Engineer: The target is a bacterial DUF411 domain-containing protein: MGWVNHLKDAGFTVNTTDVPSVTPIKTENGVPERVSSCHTATVDGYVIEGHVPAEDIKRMLNERPDITGIAVPGMPVGSPGMEGPNPQEFPVISFDDDGELAVYNVHKP

The starting antibody Fv, with heavy (HC) and light (LC) chains each numbered sequentially, is: VH: QVQLVQSGAEVKKPGASVKVSCKASGYISKLDFVHWVRQAPGQGLEWMGYIFPLFDWTKYNEKFKGKATMTSDTSASTAYMELSSLRSDDTAVYYCARDFLLRPGMEYWGQGTTVTVSS VL: DIVMTQSPSTLSASVGDRVTITCKASQSVKKHLAWYQQKPGKAPKLLISDASKLQSGVPSRFSGSGSGTEFTLTISSLQPDDFATYFCQQYLSDPETFGQGTKLEIK

The two are predicted to dock like this:
Amino acid sequence: MGWVNHLKDAGFTVNTTDVPSVTPIKTENGVPERVSSCHTATVDGYVIEGHVPAEDIKRMLNERPDITGIAVPGMPVGSPGMEGPNPQEFPVISFDDDGELAVYNVHKP
Amino acid sequence: QVQLVQSGAEVKKPGASVKVSCKASGYISKLDFVHWVRQAPGQGLEWMGYIFPLFDWTKYNEKFKGKATMTSDTSASTAYMELSSLRSDDTAVYYCARDFLLRPGMEYWGQGTTVTVSS
Amino acid sequence: DIVMTQSPSTLSASVGDRVTITCKASQSVKKHLAWYQQKPGKAPKLLISDASKLQSGVPSRFSGSGSGTEFTLTISSLQPDDFATYFCQQYLSDPETFGQGTKLEIK
């Protein structure tokens, strides 16, 4: 809920679908287990895993890197929609078709 | 150059608990995963799960949920695994191992901790 | 769970032989596969990651290949130090799983 509102506030149009399990969707979209989170989204052929800040999605869509998607692993406190006390530094990780991982961005509280 | 040193061998009775430690030294990446792997006598390797110490993220092999509890103390560069309600079939060598978030593959291994459960 | 099946379970060979060990996954693991060597009483040692990337300090006689569901580890000229048990491991999906092992014995 909070992450969807964060995206809408940033100017995205968001369509949501509730499913019994996201595991088939993650496998189908090539999401590596190490970067998996609570939900998977797509935009313009890119995969967005977890609570990725809108700024990183906008950067990715502008730069069009040769990757499959970007992820915020887990649900770190301080990521969009995970606001709370003692916010954490968290990484945004890119992954490609071979499952190669790289740091895309780091967000500090 | 990273070294993992585990706590010493343990002999326990059924029903007891044991806590194995895994202390890292040398250059330690904050983006490392700490895995726990068991090997029963004469058997192969079995992945138990991992902890990501930076955020205390844990993932357990479902087989070991409720049996194993993985924790870490980042200030001491030490990971822990506690086994509860020990049974004789928990007798095994327990390894900790580390790999890097961006380059999976357990490059660094502790020496192993033998846990023997006998009645 | 993704089941990793190694063959053969035991392999007898002589110094100088070329040996091949196969690992089959019950479903695609893409290139997310590692090979480990283990000697009795010792921790496993990482040989190869991402199916074919040789770990630093590992002799060049070791090589790995494959993707998807079928992978091989090859030792081009067997040395006395290579008699050990070898394990493959997938790390695409939880739980991460190992093959049952291949024991390489002196003939």

Analyst: All structures and binding effects discussed here are computed predictions, not measurements.

Engineer: What does isoleucine in place of HC Asp99 do?

Analyst: Predicted affinity falls relative to the starting design. Asp99, in CDR-H3, forms a salt bridge with target Arg34. The variant has no reliable pose, but isoleucine cannot pair with a charge, which probably explains the loss.

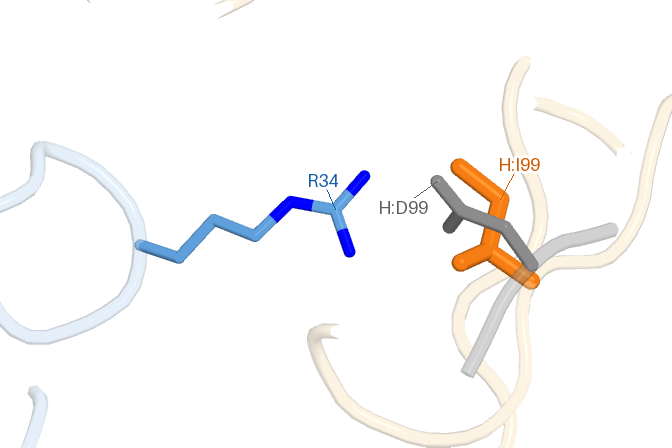
Isoleucine in place of HC Asp99, overlaid on the earlier pose near target Arg34, with the old side chain gray, the new orange and the target blue. These views use one predicted model apiece and draw its polar contacts as dashes; the description keeps to bonds found in a majority of the models.

Engineer: How about glycine in place of HC Arg103, with tyrosine in place of LC Leu92?

Analyst: The pair scores below the starting design. Arg103 in CDR-H3 has no lasting target contact, and Leu92 in CDR-L3 only grazes target Glu33. Those contacts don't explain the drop, and the variant's placement is uncertain.

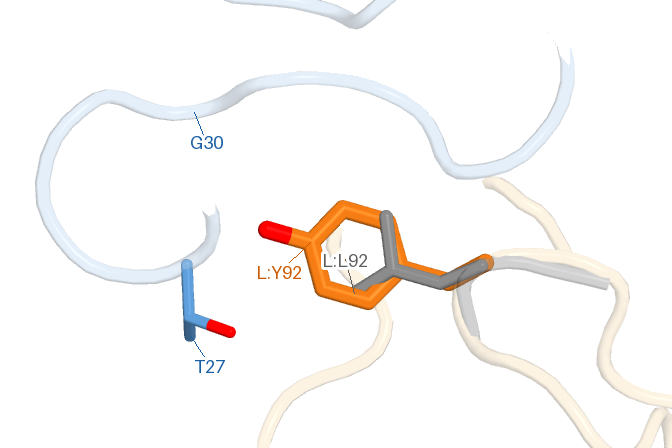
Tyrosine in place of LC Leu92, overlaid on the earlier pose, with target Thr27 and Gly30.

Engineer: And leucine in place of HC Pro104?

Analyst: That is predicted to destabilize the complex. This CDR-H3 proline rests against target Arg34, and with leucine no dependable pose emerges. The compact ring may both fit the arginine and hold the loop's shape.

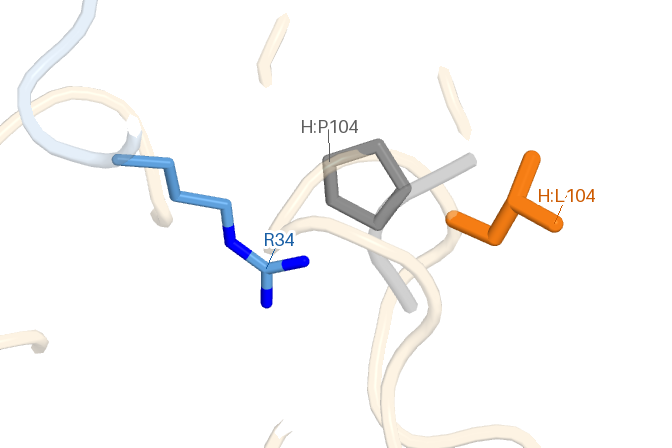
Leucine in place of HC Pro104, overlaid on the earlier pose, with target Arg34.

Engineer: What happens with phenylalanine in place of HC Leu102?

Analyst: Computed binding goes down. Leu102 in CDR-H3 lies against target Ile93, Leu101 and Ala102, a hydrophobic patch on the strands. An aromatic ring may be too bulky there, though the variant cannot be placed with confidence.

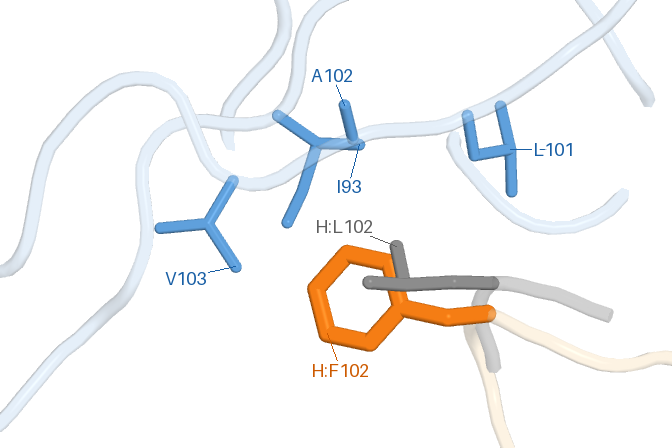
Phenylalanine in place of HC Leu102, with target Ile93, Leu101, Ala102 and Val103.

Engineer: What about threonine in place of HC Phe55?

Analyst: Predicted affinity rises sharply, making this the current lead. In CDR-H2, phenylalanine leans on target Gln88, whereas threonine meets target Pro76 and makes a backbone hydrogen bond with Gln88. HC Leu31 also gains contact with target Pro91, and HC Trp57 with target Ser36. The smaller side chain plausibly lets the loops settle closer.

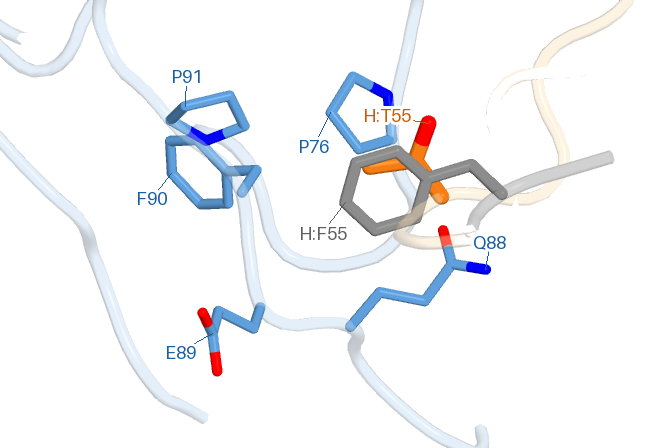
Threonine in place of HC Phe55, with target Pro76, Gln88 and Pro91.

Engineer: And serine in place of HC Lys30, plus valine in place of HC Thr55?

Analyst: The variant scores level with the current lead, and neither change is kept. Serine gives up a CDR-H1 salt bridge to target Glu89. Valine still touches target Pro76 but loses the Gln88 hydrogen bond. New packing may compensate: HC Phe52 meets target Pro73, HC Leu54 meets target Pro91, and HC Trp57 trades target Ser36 for Met75.

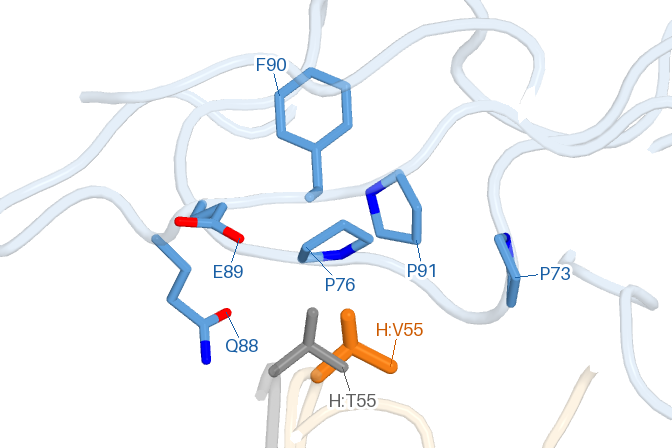
Valine in place of HC Thr55, with target Pro73, Pro76, Gln88 and Pro91.

Engineer: How does glutamate in place of HC Asp99 fare?

Analyst: It is expected to be a weaker binder than the current lead. The salt bridge to target Arg34 dwindles to a glancing contact, and HC Phe100 loses its backbone hydrogen bond to that arginine. Gains elsewhere, including a hydrogen bond from HC Tyr50 to target Glu33, don't make up for it. With charge preserved, side-chain length appears to matter.

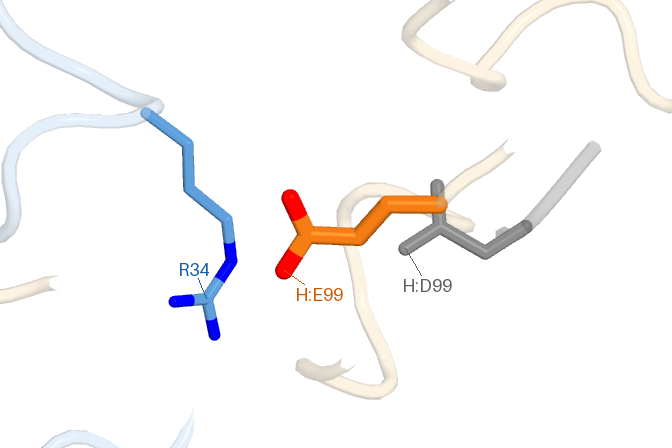
Glutamate in place of HC Asp99, with target Arg34.

Engineer: What about tryptophan in place of HC Pro104?

Analyst: Computed binding goes down steeply. Proline's fit against target Arg34 gives way to a complex with no trustworthy pose. Tryptophan does more harm than leucine, which suggests there is little spare room.

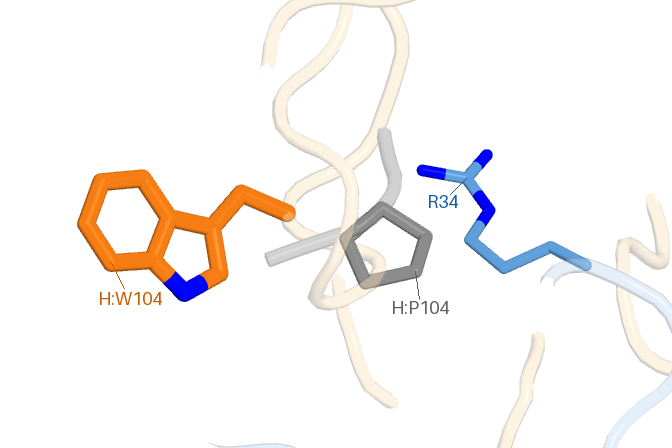
Tryptophan in place of HC Pro104, overlaid on the earlier pose, with target Arg34.

Engineer: And asparagine in place of LC Ser93?

Analyst: Predicted affinity holds steady, so serine stays. Either polar residue at this CDR-L3 position merely brushes target Glu33.

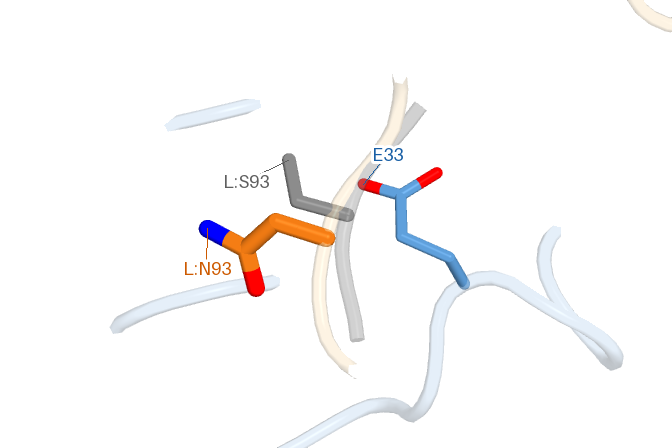
Asparagine in place of LC Ser93, with target Glu33.

Engineer: What does valine in place of HC Leu102 do?

Analyst: It scores far above the current lead and replaces it. Both residues touch target Ile93, Leu101, Ala102 and Val103, while packing is lost between HC Trp57 and target Ser36, and between HC Leu101 and target Arg34. The contacts alone don't explain the gain. A shorter, beta-branched side chain may sit more comfortably on these strands.

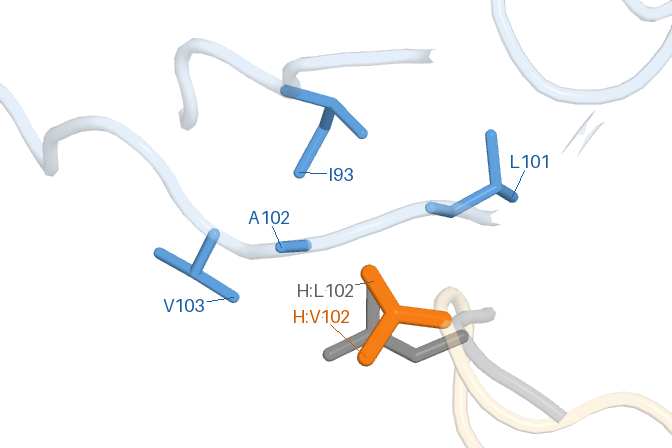
Valine in place of HC Leu102, with target Ile93, Leu101, Ala102 and Val103.

Engineer: How about leucine in place of HC Trp57?

Analyst: The change is predicted to destabilize the complex. The CDR-H2 tryptophan covers target Arg34, Pro73 and Gly74, while leucine hardly reaches Arg34 and Gly74. Hydrogen bonds also disappear between HC Thr55 and target Gln88, and between HC Lys59 and the backbone of target Glu33, suggesting a looser loop.

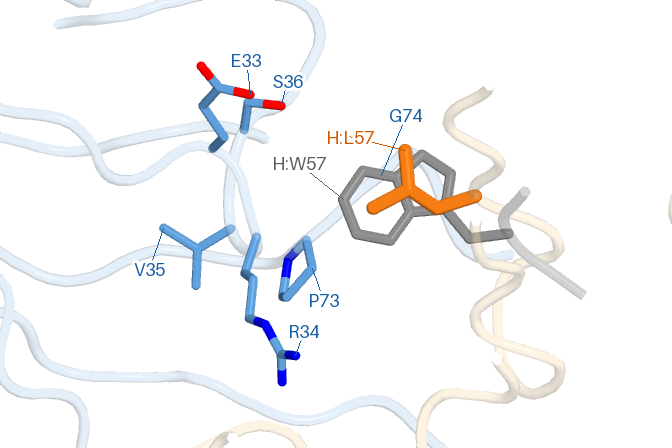
Leucine in place of HC Trp57, with target Arg34, Pro73 and Gly74.

Engineer: And asparagine in place of LC Ser93, together with arginine in place of LC Asp94?

Analyst: Predicted affinity falls. In CDR-L3, arginine turns a like-charge encounter with target Glu33 into a salt bridge, and asparagine still only skims that glutamate. However, HC Trp57 loses its packing against target Arg34 and Pro73, which may outweigh the new bridge. Neither change can be blamed individually.

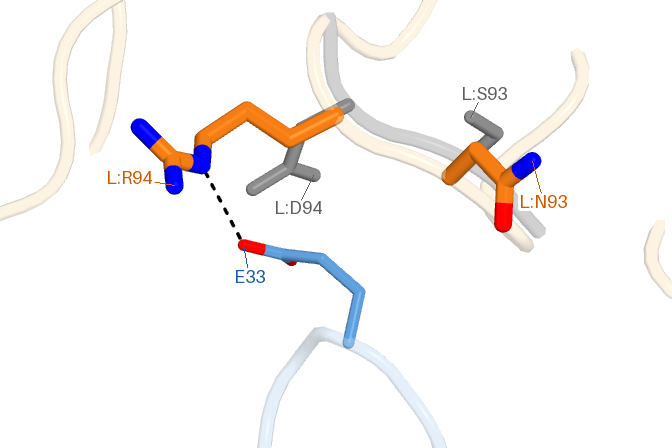
Arginine in place of LC Asp94 and asparagine in place of LC Ser93, with target Glu33.

Engineer: What about leucine in place of HC Phe33, with leucine in place of HC Trp57?

Analyst: Computed binding goes up, and this variant becomes the current lead. In CDR-H1, Leu33 nestles against target Arg34, which phenylalanine scarcely reaches. Leu57 lacks tryptophan's Arg34 contact but holds target Pro73 and Gly74, and HC Lys59 loses its salt bridge to target Glu33. Since Leu57 alone scores lower, Leu33 makes the difference in this pairing, perhaps by improving the fit around the arginine. Its effect alongside Trp57 is unknown.

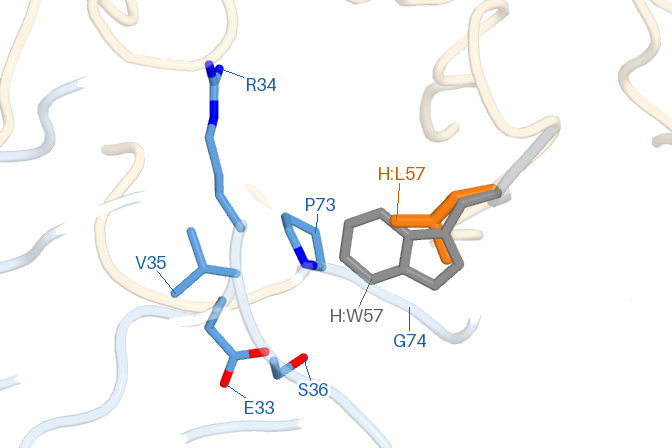
Leucine in place of HC Trp57, with target Glu33, Arg34, Pro73 and Gly74.

Engineer: How does arginine in place of LC Asp94 fare alone?

Analyst: It scores about the same as the current lead and is not kept. A salt bridge to target Glu33 again replaces the like-charge pairing. The cost of pulling water away from the charges may cancel the attraction.

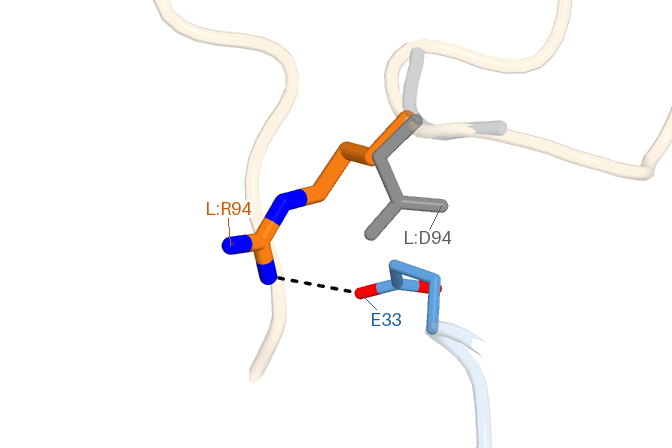
Arginine in place of LC Asp94, with target Glu33.

Engineer: And phenylalanine in place of both HC Lys59 and LC Leu92?

Analyst: That variant is expected to be a weaker binder. Lys59 in CDR-H2 hydrogen-bonds to target Ser36 and the Glu33 backbone, whereas phenylalanine finds no steady partner. LC Phe92 swaps a faint touch on target Glu33 for one on Asp98. LC Asp94 gains a backbone hydrogen bond with target Glu33, and HC Thr55 loses its bond with target Gln88. Losing the lysine's bonds is a plausible cause, but no variant isolates it.

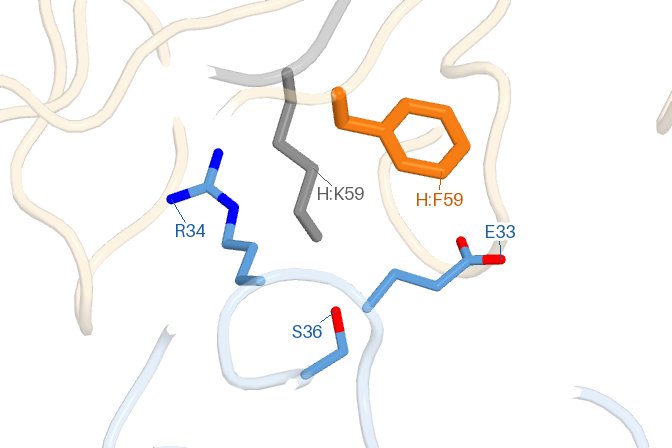
Phenylalanine in place of HC Lys59, with target Glu33, Arg34 and Ser36.

Engineer: What happens with threonine in place of HC Val102?

Analyst: Computed binding is essentially unchanged, and valine stays. Threonine keeps target Ile93, Leu101 and Ala102, while HC Phe100 picks up target Val103. Threonine resembles valine in outline, so size and branching seem to count for more than strict hydrophobicity.

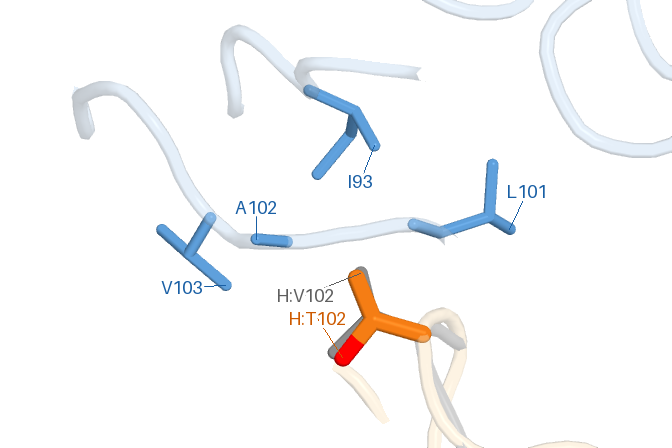
Threonine in place of HC Val102, with target Ile93, Leu101, Ala102 and Val103.

Engineer: How about tyrosine in place of HC Leu54?

Analyst: It scores below the current lead. The CDR-H2 leucine touches target Glu89, and tyrosine adds a hydrogen bond there and reaches target Phe90 and Pro91. Yet HC Thr55 loses its backbone bond with target Gln88, so the ring may earn its contacts by displacing the loop.

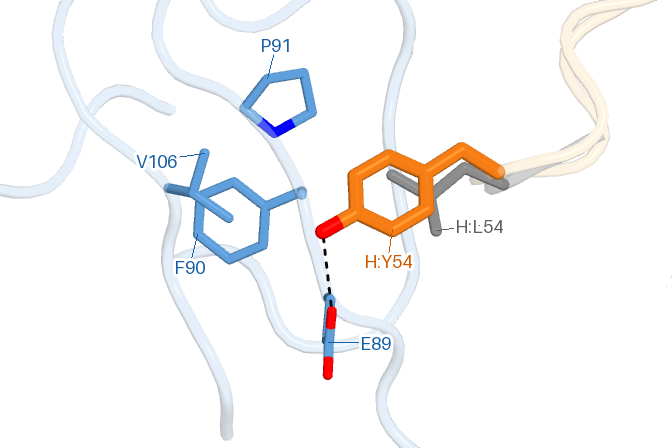
Tyrosine in place of HC Leu54, with target Glu89, Phe90 and Pro91.

Engineer: And tyrosine in place of HC Leu101?

Analyst: Predicted affinity barely moves, so leucine remains. At this CDR-H3 position, both make a backbone hydrogen bond with target Arg34 and touch target Ile93. Tyrosine adds a bond to the arginine's backbone and packing against target Arg34 and Pro73, with no evident benefit.

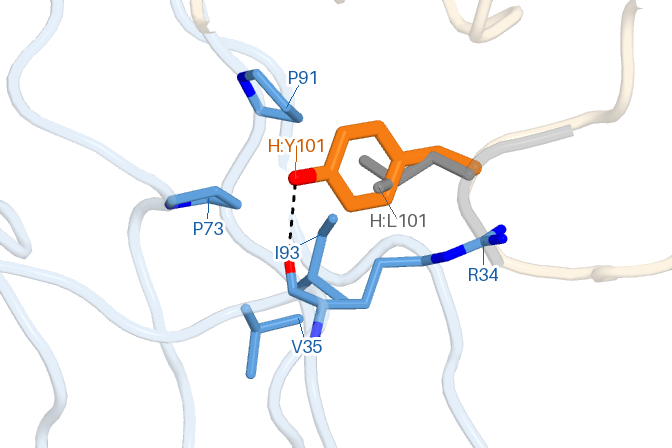
Tyrosine in place of HC Leu101, with target Arg34, Pro73 and Ile93.

Engineer: Which design comes out best overall?

Analyst: The one with leucine in place of HC Phe33, threonine in place of HC Phe55, leucine in place of HC Trp57 and valine in place of HC Leu102. It scores far above the starting design, and its interface is confidently predicted. Its sequence is: VH: QVQLVQSGAEVKKPGASVKVSCKASGYISKLDLVHWVRQAPGQGLEWMGYIFPLTDLTKYNEKFKGKATMTSDTSASTAYMELSSLRSDDTAVYYCARDFLVRPGMEYWGQGTTVTVSS VL: DIVMTQSPSTLSASVGDRVTITCKASQSVKKHLAWYQQKPGKAPKLLISDASKLQSGVPSRFSGSGSGTEFTLTISSLQPDDFATYFCQQYLSDPETFGQGTKLEIK

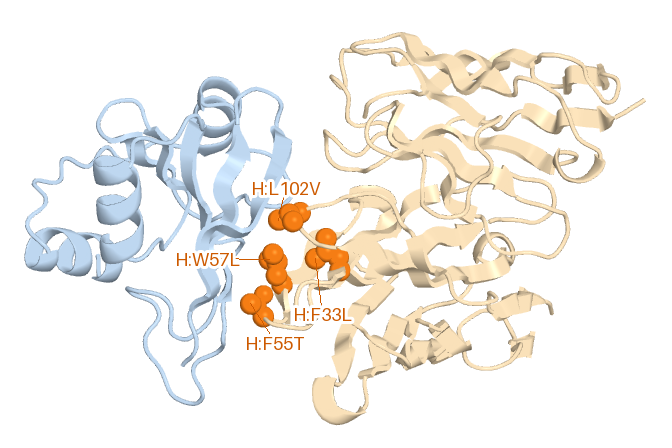
The final complex, with the target pale blue, the binder pale orange and side chains that differ from the start as orange spheres.

Engineer: What does this target want from a binder?

Analyst: The predictions favor a close-fitting pocket for target Arg34, with salt bridges from HC Asp99 and LC Glu96, backbone hydrogen bonds from HC Phe100 and Leu101, and packing from HC Leu33 and Pro104. Aspartate is preferred at HC 99, even over glutamate, and proline at HC 104.

Around that pocket, they favor small beta-branched side chains: valine or threonine at HC 102 on the target's hydrophobic strands, and threonine at HC 55 beside target Pro76 and Gln88. HC 57 should cover target Pro73 and Gly74, which leucine manages when paired with HC Leu33. The best design also keeps hydrogen bonds from HC Lys59 to target Glu33 and Ser36, and from LC Lys30 and His32 to the backbone of target Asp97 and Asp98.

The predictions argue against aromatic bulk at HC 54, 55, 102 and 104. An added salt bridge at LC 94 or extra contacts at HC 101 bring no computed gain, so fit appears to matter more than the number of interactions.